Antibody Fv against the Leptomonas DUF306 domain-containing protein: mutation rounds

Target, DUF306 domain-containing protein from Leptomonas: MSGGPVSLVGQYKLIRVNGKAPETPAPVVLRLEAAPDNANKLRLHVKVANSMNGVVSIEDGKLKGPLMSTRMMGTPAQMTVEHILGSDLMEGVAYTLEDKVLKMTGKTGSLEWAAE
Starting Fv, with the heavy chain (HC) and light chain (LC) each numbered sequentially: VH: QVQLQQSDAELVKPGASVKISCKASGYIFTDYQIHWAKQKPEQGLEWIGYIDADNGDTKYNEKFKGKATLTADKSSSTAYMQLNSLTSEDSAVYFCKRDPFFHWGQGTTLTVSS VL: DIQMTQSPASLSVSVGETVTITCRASENIKNDLAWYQQKQGKSPQLLVYAAKYLDDGVPSRFSGSGSGTQYSLKINSLQSEDFGSYYCQHYNTSPYTFGGGTRLEIK

Co-folded model of the target and the binder:
Amino acid sequence: MSGGPVSLVGQYKLIRVNGKAPETPAPVVLRLEAAPDNANKLRLHVKVANSMNGVVSIEDGKLKGPLMSTRMMGTPAQMTVEHILGSDLMEGVAYTLEDKVLKMTGKTGSLEWAAE
Amino acid sequence: QVQLQQSDAELVKPGASVKISCKASGYIFTDYQIHWAKQKPEQGLEWIGYIDADNGDTKYNEKFKGKATLTADKSSSTAYMQLNSLTSEDSAVYFCKRDPFFHWGQGTTLTVSS
Amino acid sequence: DIQMTQSPASLSVSVGETVTITCRASENIKNDLAWYQQKQGKSPQLLVYAAKYLDDGVPSRFSGSGSGTQYSLKINSLQSEDFGSYYCQHYNTSPYTFGGGTRLEIK
């Protein structure tokens, strides 16, 4: 892992949930943008069923931070993704970025994203 | 830059209707909800409702059902609020705001005067 | 509907003082609470979300705390640019009601 904040900025398409192809009804796209006031923070935006946004910190190979979310009910596949993003990310998810694949591993599950 | 540009101030007579616009730029319009709020100087802020810009779903504060109608036009990235059967109690500044992360429009002043 | 009771309604304070504003929810809102600052004639600006997390660019002299039905915004060592109005808002279940506001004025 690079261990730095530098290379995570970008747009990512969800390609795996818990090691399997996503069953979400529409593609899921994650955006990570630089936070102007701190090089170790990123603004995160993702629309699953709900629009989810927050500021996440990059520390010791983990992404960590709470997301603010709208309150819509989605499909079971969408709710699984949102649980990882809403709950596991709050506690911290381990990440790797290799060969344009961002992998996030949390307490209850994992997500893999192809960088675009 | 995220921007929500609202339409100009309105001066209208009681009984009329008005449609306030909120044009979004600098982000993917369909990824967010647009919320609306009313502010009178002596009464603070009141939440009116939201529209999901993707599917058009709305939710209203019961106080504003029948008064406000929320719509969105994906092609122009613009949300609208129509206010009907205006009375002096509707005179206020109205804000749109993007949810979550609450970027706000600049506000639209509505004055209802006989 | 969840009611938000914000206090105090107004404060007259000097630069350098520490201020605490409170919001009480009529039901558990599970930390789904935002704090806003509004300058005269301007739109509100987000300060705190999820009860305690500062929005990007917000000075560290601001802090949010609380859980359940009791929430607070604290401003340490108040600066001249901090005068204005402050509002809480919950976003737990609709309607997403605001507190009544706190006007913070120079003494």
């Amino acid at each position: 892992m690079s261990g730095g904040p530098v290379s995570l900025v970008g747009q990512y398409k969800l390609i795996r949930v818990n090691g399997k192809a996503p069953e979400t009804p529409a593609p899921v796209v994650l955006r990570l943008e630089a936070a102007p006031d701190n090089a170790n923070k990123l603004r995160l935006h993702v629309k699953v069923a709900n629009s989810m946004n927050g500021v996440v910190s990059i520390e010791d190979g983990k992404l960590k931070g709470p997301l603010m979310s709208t309150r819509m009910m989605g499909t079971p596949a969408q709710m699984t993704v949102e649980h990882i993003l809403g709950s596991d990310l709050m506690e911290g998810v381990a990440y790797t970025l290799e060969d344009k694949v961002l992998k996030m591993t949390g307490k209850t599950g994992s997500l893999e994203w192809a960088a675009e | 830059q995220v921007q929500l540009q609202q339409s100009d101030a309105e001066l209208v007579k009681p009984g009329a209707s008005v449609k306030i616009s909120c044009k979004a730029s600098g982000y993917i319009f369909t990824d967010y909800q647009i919320h609306w709020a009313k502010q009178k100087p002596e009464q603070g802020l009141e939440w009116i409702g939201y529209i999901d810009a993707d599917n058009g779903d709305t939710k209203y504060n019961e106080k504003f059902k029948g008064k406000a109608t929320l719509t969105a036009d994906k092609s122009s990235s613009t949300a609208y609020m129509q206010l009907n059967s205006l009375t002096s109690e509707d005179s206020a500044v109205y804000f749109c705001k993007r949810d979550p992360f609450f970027h706000w429009g600049q506000g639209t002043t509505l004055t209802v005067s006989s | 509907d969840i009611q938000m009771t914000q206090s105090p309604a107004s404060l007259s304070v000097s630069v350098g003082e520490t201020v605490t504003i409170t919001c009480r929810a009529s039901e558990n809102i599970k930390n789904d609470l935002a704090w806003y600052q509004q300058k005269q004639g301007k739109s509100p600006q987000l300060l705190v979300y999820a009860a305690k997390y500062l929005d990007d660019g917000v000075p560290s002299r601001f802090s949010g705390s609380g859980s359940g039905t009791q929430y607070s915004l604290k401003i340490n060592s108040l600066q001249s640019e901090d005068f204005g109005s402050y509002y809480c808002q919950h976003y737990n279940t609709s309607p997403y009601t605001f507190g009544g506001g706190t006007r913070l004025e120079i003494k």

The structures here are computed models, and every outcome rests on predicted interface scores, not on measured affinities.

Round 1. Consider the combination of HC I28S, LC Y49T and LC N92G, which was predicted to worsen binding by a wide margin. The starting design stayed the current lead. In it, HC I28 in CDR-H1 packed on target R31, and LC Y49, a framework residue, packed on target G54, P66 and M68 and hydrogen-bonded to the backbone of V55. LC N92 in CDR-L3 made only marginal contact with target R71. None of the three new side chains was placed reliably by the model. All three mutations removed side-chain bulk, which may have left the surface less well covered, but the round could not say which one mattered most.

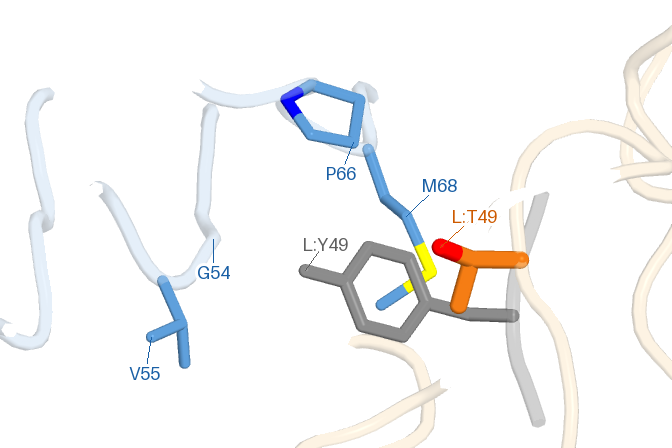
Close-up of LC Y49T, with the old side chain in gray, the new one in orange and target residues G54, V55, P66 and M68 in blue. Each close-up shows one of several predicted models, with close polar atoms joined by dashes; the description keeps to bonds found in a majority of the models.

Round 2. The verdict on LC D32K was reduced predicted binding, a plain loss, and the starting design remained the current lead. LC D32 sits in CDR-L1, where its negative charge formed a salt bridge with target R71. Lysine reversed that charge, and the model gave no dependable position for it. A likely reason for the loss is that two positive side chains repel each other where an opposite pair had attracted.

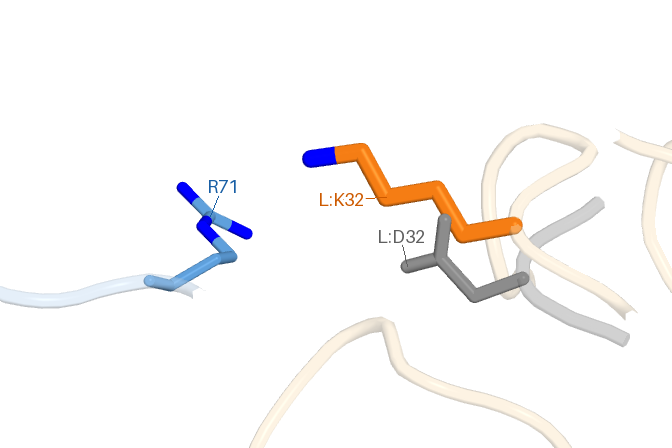
Close-up of LC D32K beside target R71.

Round 3. Following HC P100Y, LC D32S and LC Y91A together, predicted binding to the target was greatly reduced, so the current lead did not change. HC P100 in CDR-H3 had packed on target S51, N53 and M68, LC D32 had held its salt bridge with target R71, and LC Y91 in CDR-L3 had packed on target M68. The new side chains could not be positioned with confidence. Serine carries no charge to pair with R71, and alanine offers M68 far less surface than tyrosine, so both may have contributed. The effect of the larger HC Y100 could not be separated from theirs.

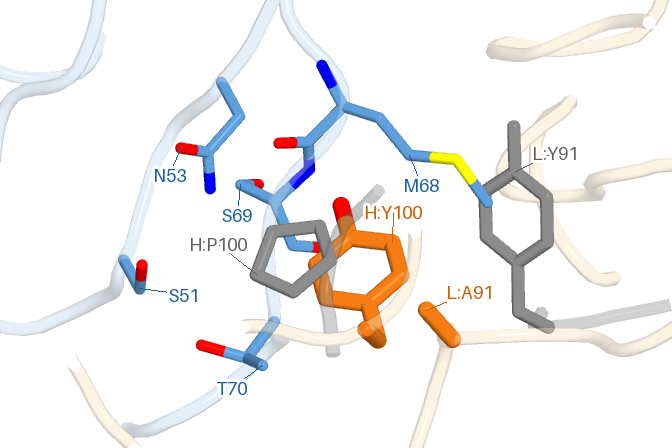
Close-up of HC P100Y and LC Y91A, with target residues S51, N53, M68, S69 and T70.

Round 4. Consider LC D32N, which was predicted to worsen binding, again plainly, leaving the starting design in the lead. This mutation was made alone and is close to a pure test of charge: asparagine is almost the same size as aspartate but neutral. The salt bridge between LC D32 and target R71 could no longer form, and the model did not settle on a pose for LC N32. Taken with round 2, this suggests that the negative charge itself was useful to the starting design.

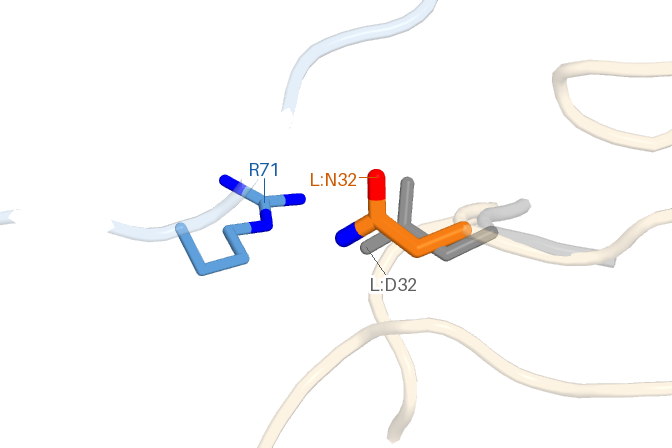
Close-up of LC D32N beside target R71.

Round 5. The verdict on HC Y32D, LC D32N and LC D55R as a set was strongly reduced predicted binding, and the current lead was kept. HC Y32 in CDR-H1 had packed on target H45, while LC D32 and LC D55, the latter in CDR-L2, had formed salt bridges with target R71 and R43. No replacement was modelled in a trustworthy position. LC D55R set a positive charge where a negative one had faced R43, so repulsion is a plausible part of the loss. LC D32N was already predicted to be harmful alone, and the share due to HC Y32D stayed unknown.

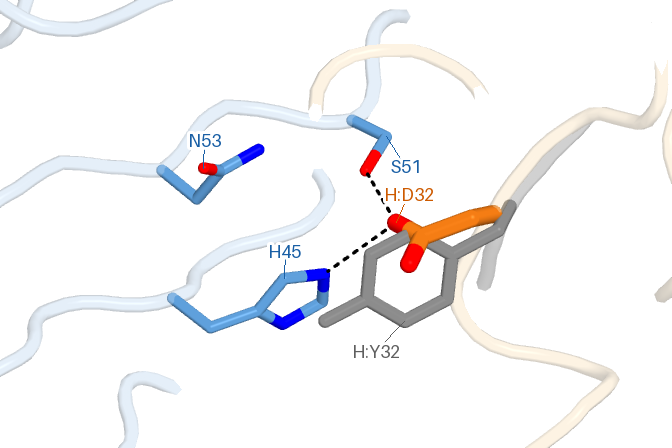
Close-up of HC Y32D, with target residues H45, S51 and N53.

Round 6. Following HC T30Q, HC D52V and LC D56K, predicted binding to the target was reduced, and the starting design still led. HC T30 in CDR-H1 had no lasting contact with the target, and HC D52 in CDR-H2 only grazed target K47. LC D56 in CDR-L2 packed on target A35 but lay near D37, which is also negative. On charge alone, lysine might have been expected to ease that clash. The new poses were too uncertain to show why it did not help, or whether another of the three mutations was to blame.

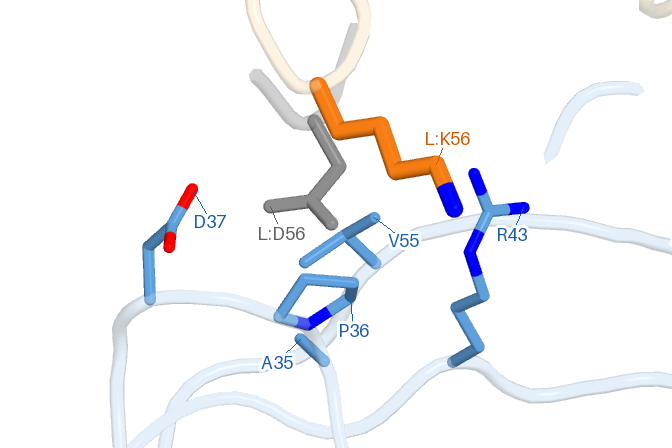
Close-up of LC D56K, with target residues A35, P36, D37, R43 and V55.

Round 7. Consider HC D52Y, LC D56K and LC Y96F, which together were predicted to worsen binding severely. The current lead was unchanged. HC D52 had only a faint contact with target K47, LC D56 was the same residue as in round 6, and LC Y96 in CDR-L3 had no steady partner on the target. The modelled positions of the new side chains were again unreliable, so the old contacts do not explain the size of the drop. LC D56K had now appeared in two losing sets, but never by itself.

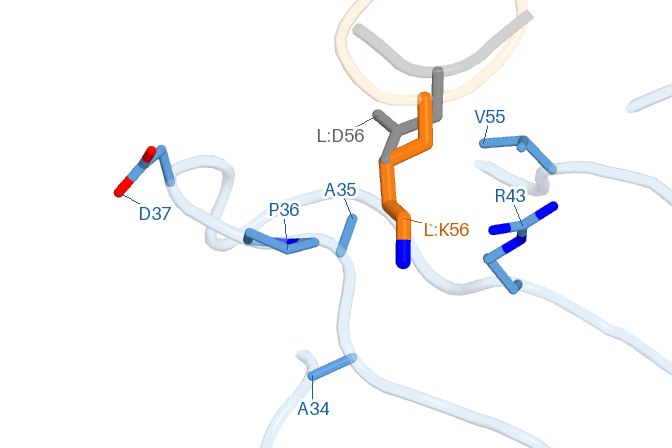
Close-up of LC D56K, with target residues A34, A35, P36, D37, R43 and V55.

Round 8. The verdict on LC Y49A was greatly reduced predicted binding, and the starting design held its place. Here the framework tyrosine was tested alone. It had packed on target G54, P66 and M68 and hydrogen-bonded to the backbone of V55. Alanine has neither the aromatic ring nor the hydroxyl group, and the model found no firm placement for it. Losing both probably explains the result, which also fits the poor showing of the set containing LC Y49T in round 1.

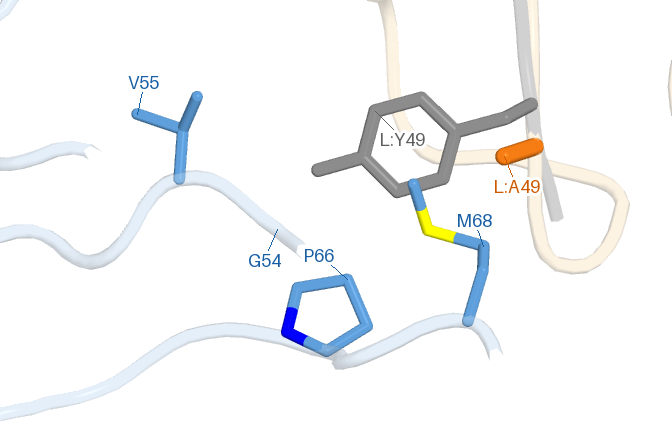
Close-up of LC Y49A, with target residues G54, V55, P66 and M68.

Round 9. Following HC D52W, predicted binding to the target was enhanced, and this design became the current lead. The aspartate in CDR-H2 had scarcely met target K47. Tryptophan in its place packed on target K47, T70 and M72. The gain is probably due to the large aromatic side chain covering surface that the short aspartate left open.

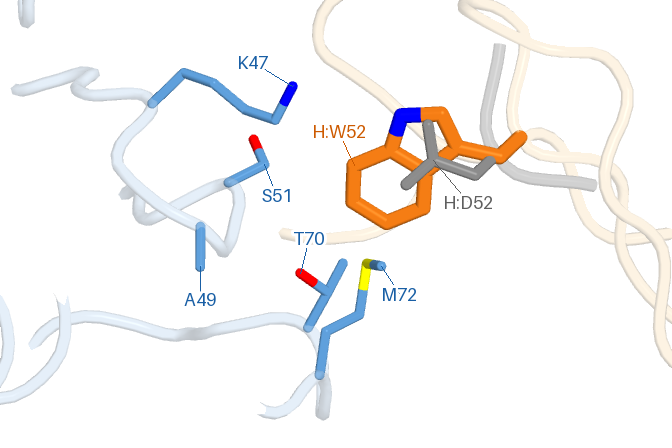
Close-up of HC D52W, with target residues K47, A49, S51, T70 and M72.

Round 10. Consider HC D31T, LC D32F and LC Y96F, which were jointly predicted to worsen binding by a large amount. The lead carrying HC W52 was retained. In it, HC D31 in CDR-H1 formed a salt bridge with target R31, hydrogen-bonded to H45, packed on H45 and K47, and made a backbone hydrogen bond to S51. LC D32 paired with target R71, which LC Y96 only just reached. The new side chains had no confident positions. Two negative charges facing arginines were removed at once, a likely source of the loss, though the three effects cannot be divided.

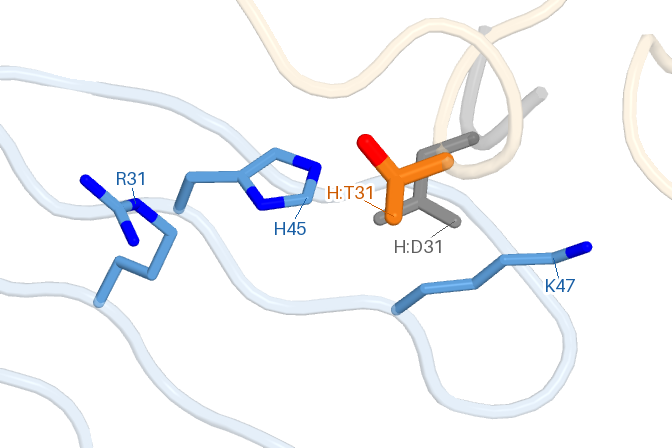
Close-up of HC D31T, with target residues R31, H45 and K47.

Round 11. The verdict on HC F101D was improved predicted binding, and the mutation was carried forward into a new current lead. HC F101 in CDR-H3 had packed on target N53, G54, V55 and M68. Aspartate kept the packing on N53 and M68 and added a hydrogen bond to N53, while HC D99 newly packed on target T70. There was a cost: LC Y49 lost its hydrogen bond to the V55 backbone, and LC Y91 its packing on M68. The probable advantage is that a polar, charged side chain suits the polar N53 better than phenylalanine does.

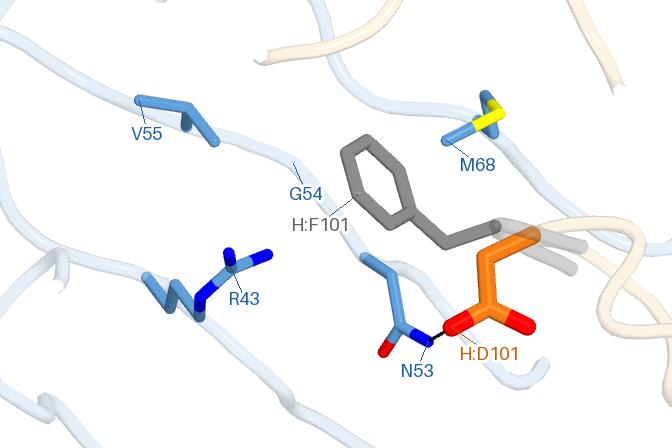
Close-up of HC F101D, with target residues R43, N53, G54, V55 and M68.

Round 12. Following HC W52D, HC D101E and LC Y53F, predicted binding to the target was reduced, and the round 11 design stayed in the lead. HC W52 had packed on target K47, S51, T70 and M72, and the restored aspartate offered only a salt bridge with K47. HC E101 kept the N53 hydrogen bond and the packing on N53 and M68, and gained a salt bridge with target R43. LC F53 in CDR-L2 packed on target P66 just as the tyrosine had. HC P100 also lost its packing on target S69 and T70. The missing tryptophan surface is the likeliest cause, given round 9, but the set does not prove it.

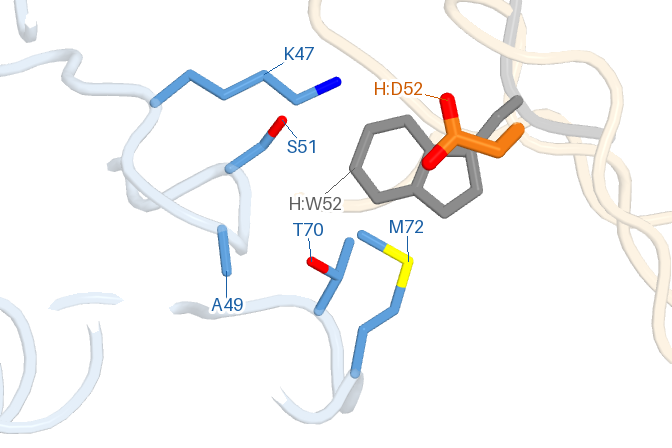
Close-up of HC W52D, with target residues K47, A49, S51, T70 and M72.

Round 13. Consider HC D31Y, which was predicted to worsen binding greatly, so the lead was left as it stood. The aspartate's salt bridge with target R31 and its hydrogen bond to H45 disappeared, and only the backbone hydrogen bond to S51 survived. Nearby, HC Y32 lost its hydrogen bond to and packing on target N53, and HC D101 lost its hydrogen bond to the same residue. Tyrosine has no negative charge to offer R31, which probably accounts for part of the drop.

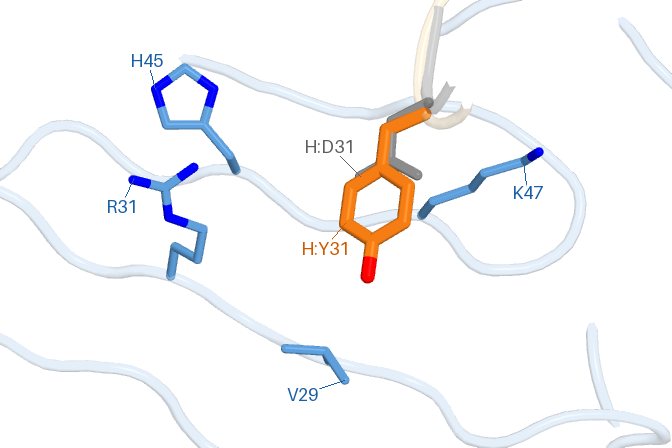
Close-up of HC D31Y, with target residues V29, R31, H45 and K47.

Round 14. The verdict on LC Y53F, LC D55L and LC Y91L was improved predicted binding, and all three mutations entered the current lead. LC F53 packed on target M90 as well as P66. LC D55, which no longer had a steady contact in this lead, became a leucine packing on target M68. LC L91 packed on target R71 and made a backbone hydrogen bond to it, where the tyrosine had made only marginal contact. HC D99 gained a salt bridge with R71 as LC D32 lost its own, and LC D56 exchanged target R43 for K41. More nonpolar contact around P66, M68 and M90 may have helped, but the three contributions were not separated.

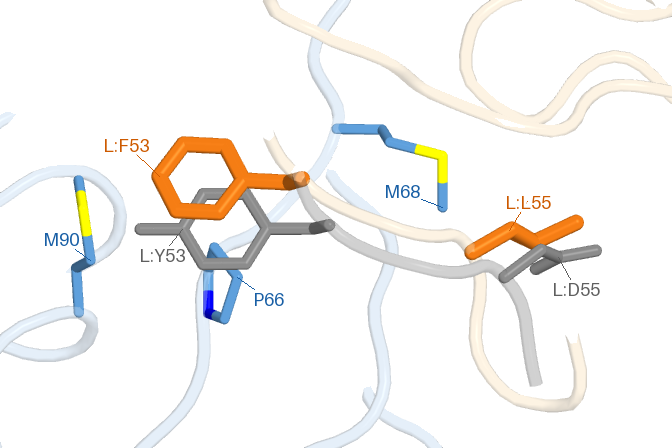
Close-up of LC Y53F and LC D55L, with target residues P66, M68 and M90.

Round 15. Following HC N55T, predicted binding to the target was essentially unaltered, and the round 14 design remained the lead. This CDR-H2 position had no steady contact with the target as asparagine and none as threonine. With nothing to touch, a small change between two polar residues would be expected to matter little.

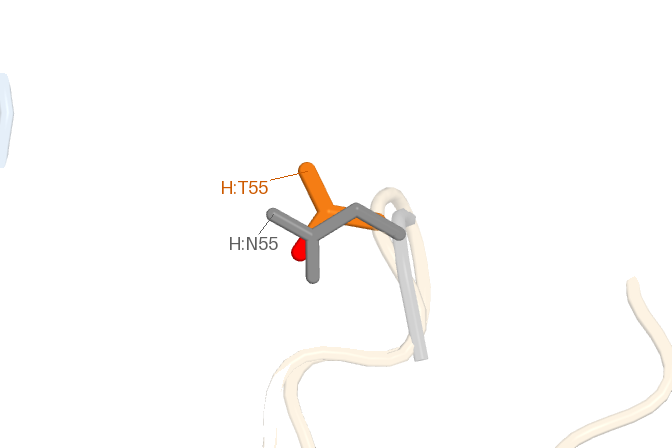
Close-up of HC N55T, with no target residue near enough to be drawn.

Round 16. Consider HC F102P, LC T93K and LC S94P, which were together predicted to improve binding. All three were carried into the current lead. HC F102 in CDR-H3 had no steady contact in this lead, and proline made only a slight one with target M68. LC K93 and LC P94, both in CDR-L3, had no lasting contact before or after the change. HC D99 even lost its packing on target T70. The contacts do not explain this gain, and no single mutation can be credited.

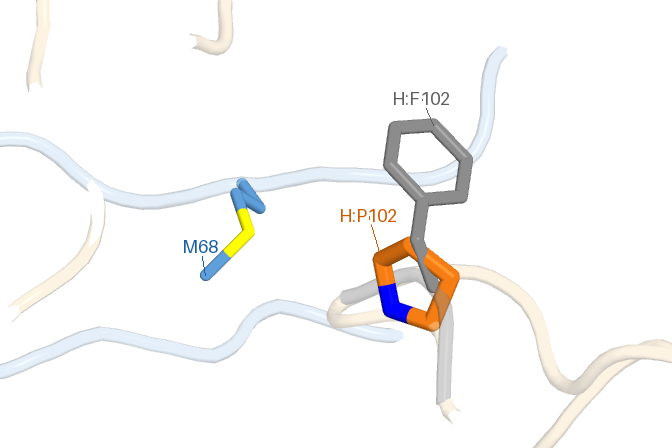
Close-up of HC F102P beside target M68.

Round 17. The verdict on HC D101L was severely reduced predicted binding, and the round 16 design kept the lead. Leucine packed on target N53 and G54 but lost the hydrogen bond to N53 and the packing on M68. New packing appeared around it, from HC P100 on N53, HC P102 on M68 and LC Y49 on G54, while LC D56 lost its salt bridge with target K41. Leucine's nonpolar side chain cannot hydrogen-bond to N53, a likely reason that the extra packing did not compensate.

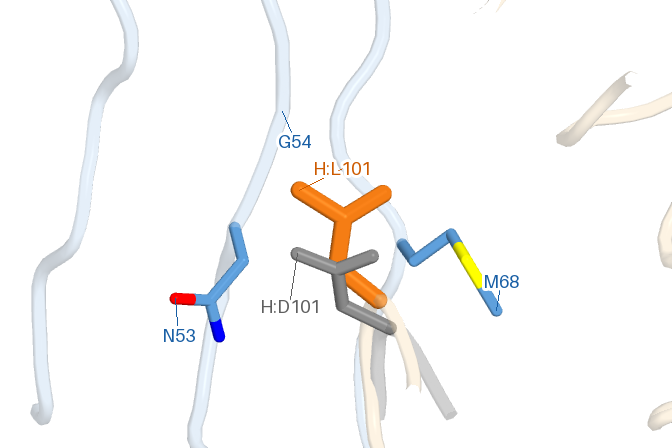
Close-up of HC D101L, with target residues N53, G54 and M68.

Round 18. Following HC D31W, predicted binding to the target was heavily reduced, and the mutation was not kept. In this lead the aspartate hydrogen-bonded to target H45, packed on H45 and K47, and made a backbone hydrogen bond to S51. Tryptophan kept the backbone bond and packed on V29, R31 and H45, but HC Y32 lost its contacts with H45 and N53. The larger, uncharged side chain probably disturbed its neighbor, so added surface was no substitute for the aspartate.

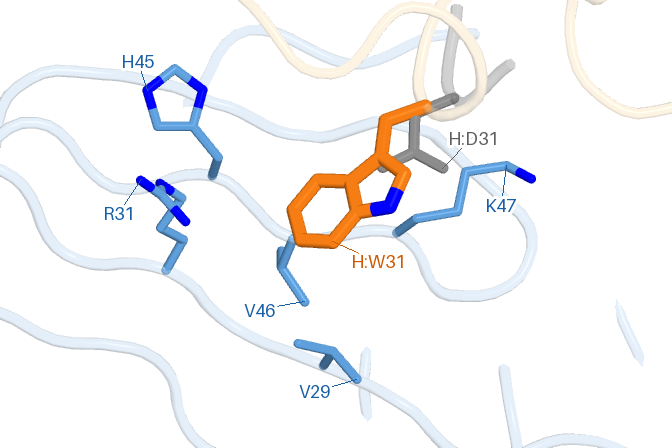
Close-up of HC D31W, with target residues V29, R31, H45, V46 and K47.

The overall best was therefore the round 16 design, predicted to bind far better than the start. It carries HC D52W, F101D and F102P, and LC Y53F, D55L, Y91L, T93K and S94P.

Final Fv, HC and LC: VH: QVQLQQSDAELVKPGASVKISCKASGYIFTDYQIHWAKQKPEQGLEWIGYIWADNGDTKYNEKFKGKATLTADKSSSTAYMQLNSLTSEDSAVYFCKRDPDPHWGQGTTLTVSS VL: DIQMTQSPASLSVSVGETVTITCRASENIKNDLAWYQQKQGKSPQLLVYAAKFLLDGVPSRFSGSGSGTQYSLKINSLQSEDFGSYYCQHLNKPPYTFGGGTRLEIK

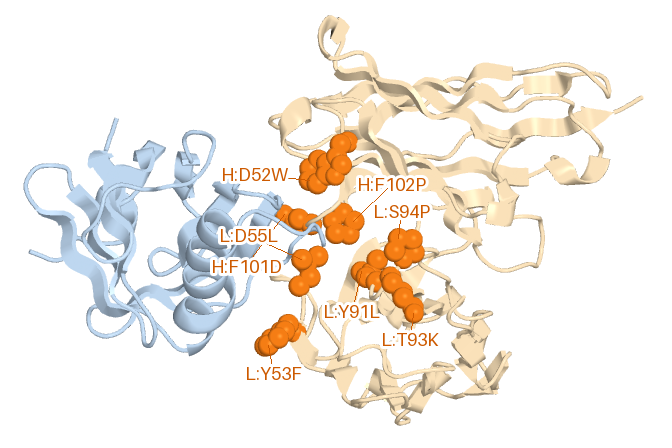
The whole final complex, with the target in pale blue, the binder in pale orange and the side chains that differ from the start as orange spheres.

What this target wants from a binder

The predictions favor a binder that matches the target's positive and polar residues while covering its exposed nonpolar ones. In CDR-H1, HC position 31 should stay aspartate, facing target R31, H45 and K47: tyrosine and tryptophan each failed alone, and threonine failed within a set. At HC 52, tryptophan is favored for its broad packing on K47, T70 and M72. At HC 101, aspartate is favored for its hydrogen bond to N53. Phenylalanine and leucine both ranked lower, while glutamate was tried only in a losing set.

On the light chain, LC Y49 should keep its aromatic ring against P66 and M68, since alanine was strongly disfavored. Phenylalanine at LC 53 and leucine at LC 55 and 91 suit the area around P66, M68, M90 and R71, though they were favored only as a group. Target R71 calls for a negative partner. LC D32 filled that role at first, and HC D99 does so in the final model, so the need for LC D32 may now be weaker; this was not retested. Keeping LC D56 is the cautious choice, because lysine there appeared only in losing sets.

The things to avoid are positive charges facing R71 or R43, small residues in place of LC Y49, and bulky aromatics at HC 31. Positions without contacts, such as HC 55, offer little to gain by this reckoning, although round 16 is a reminder that the contacts do not account for everything.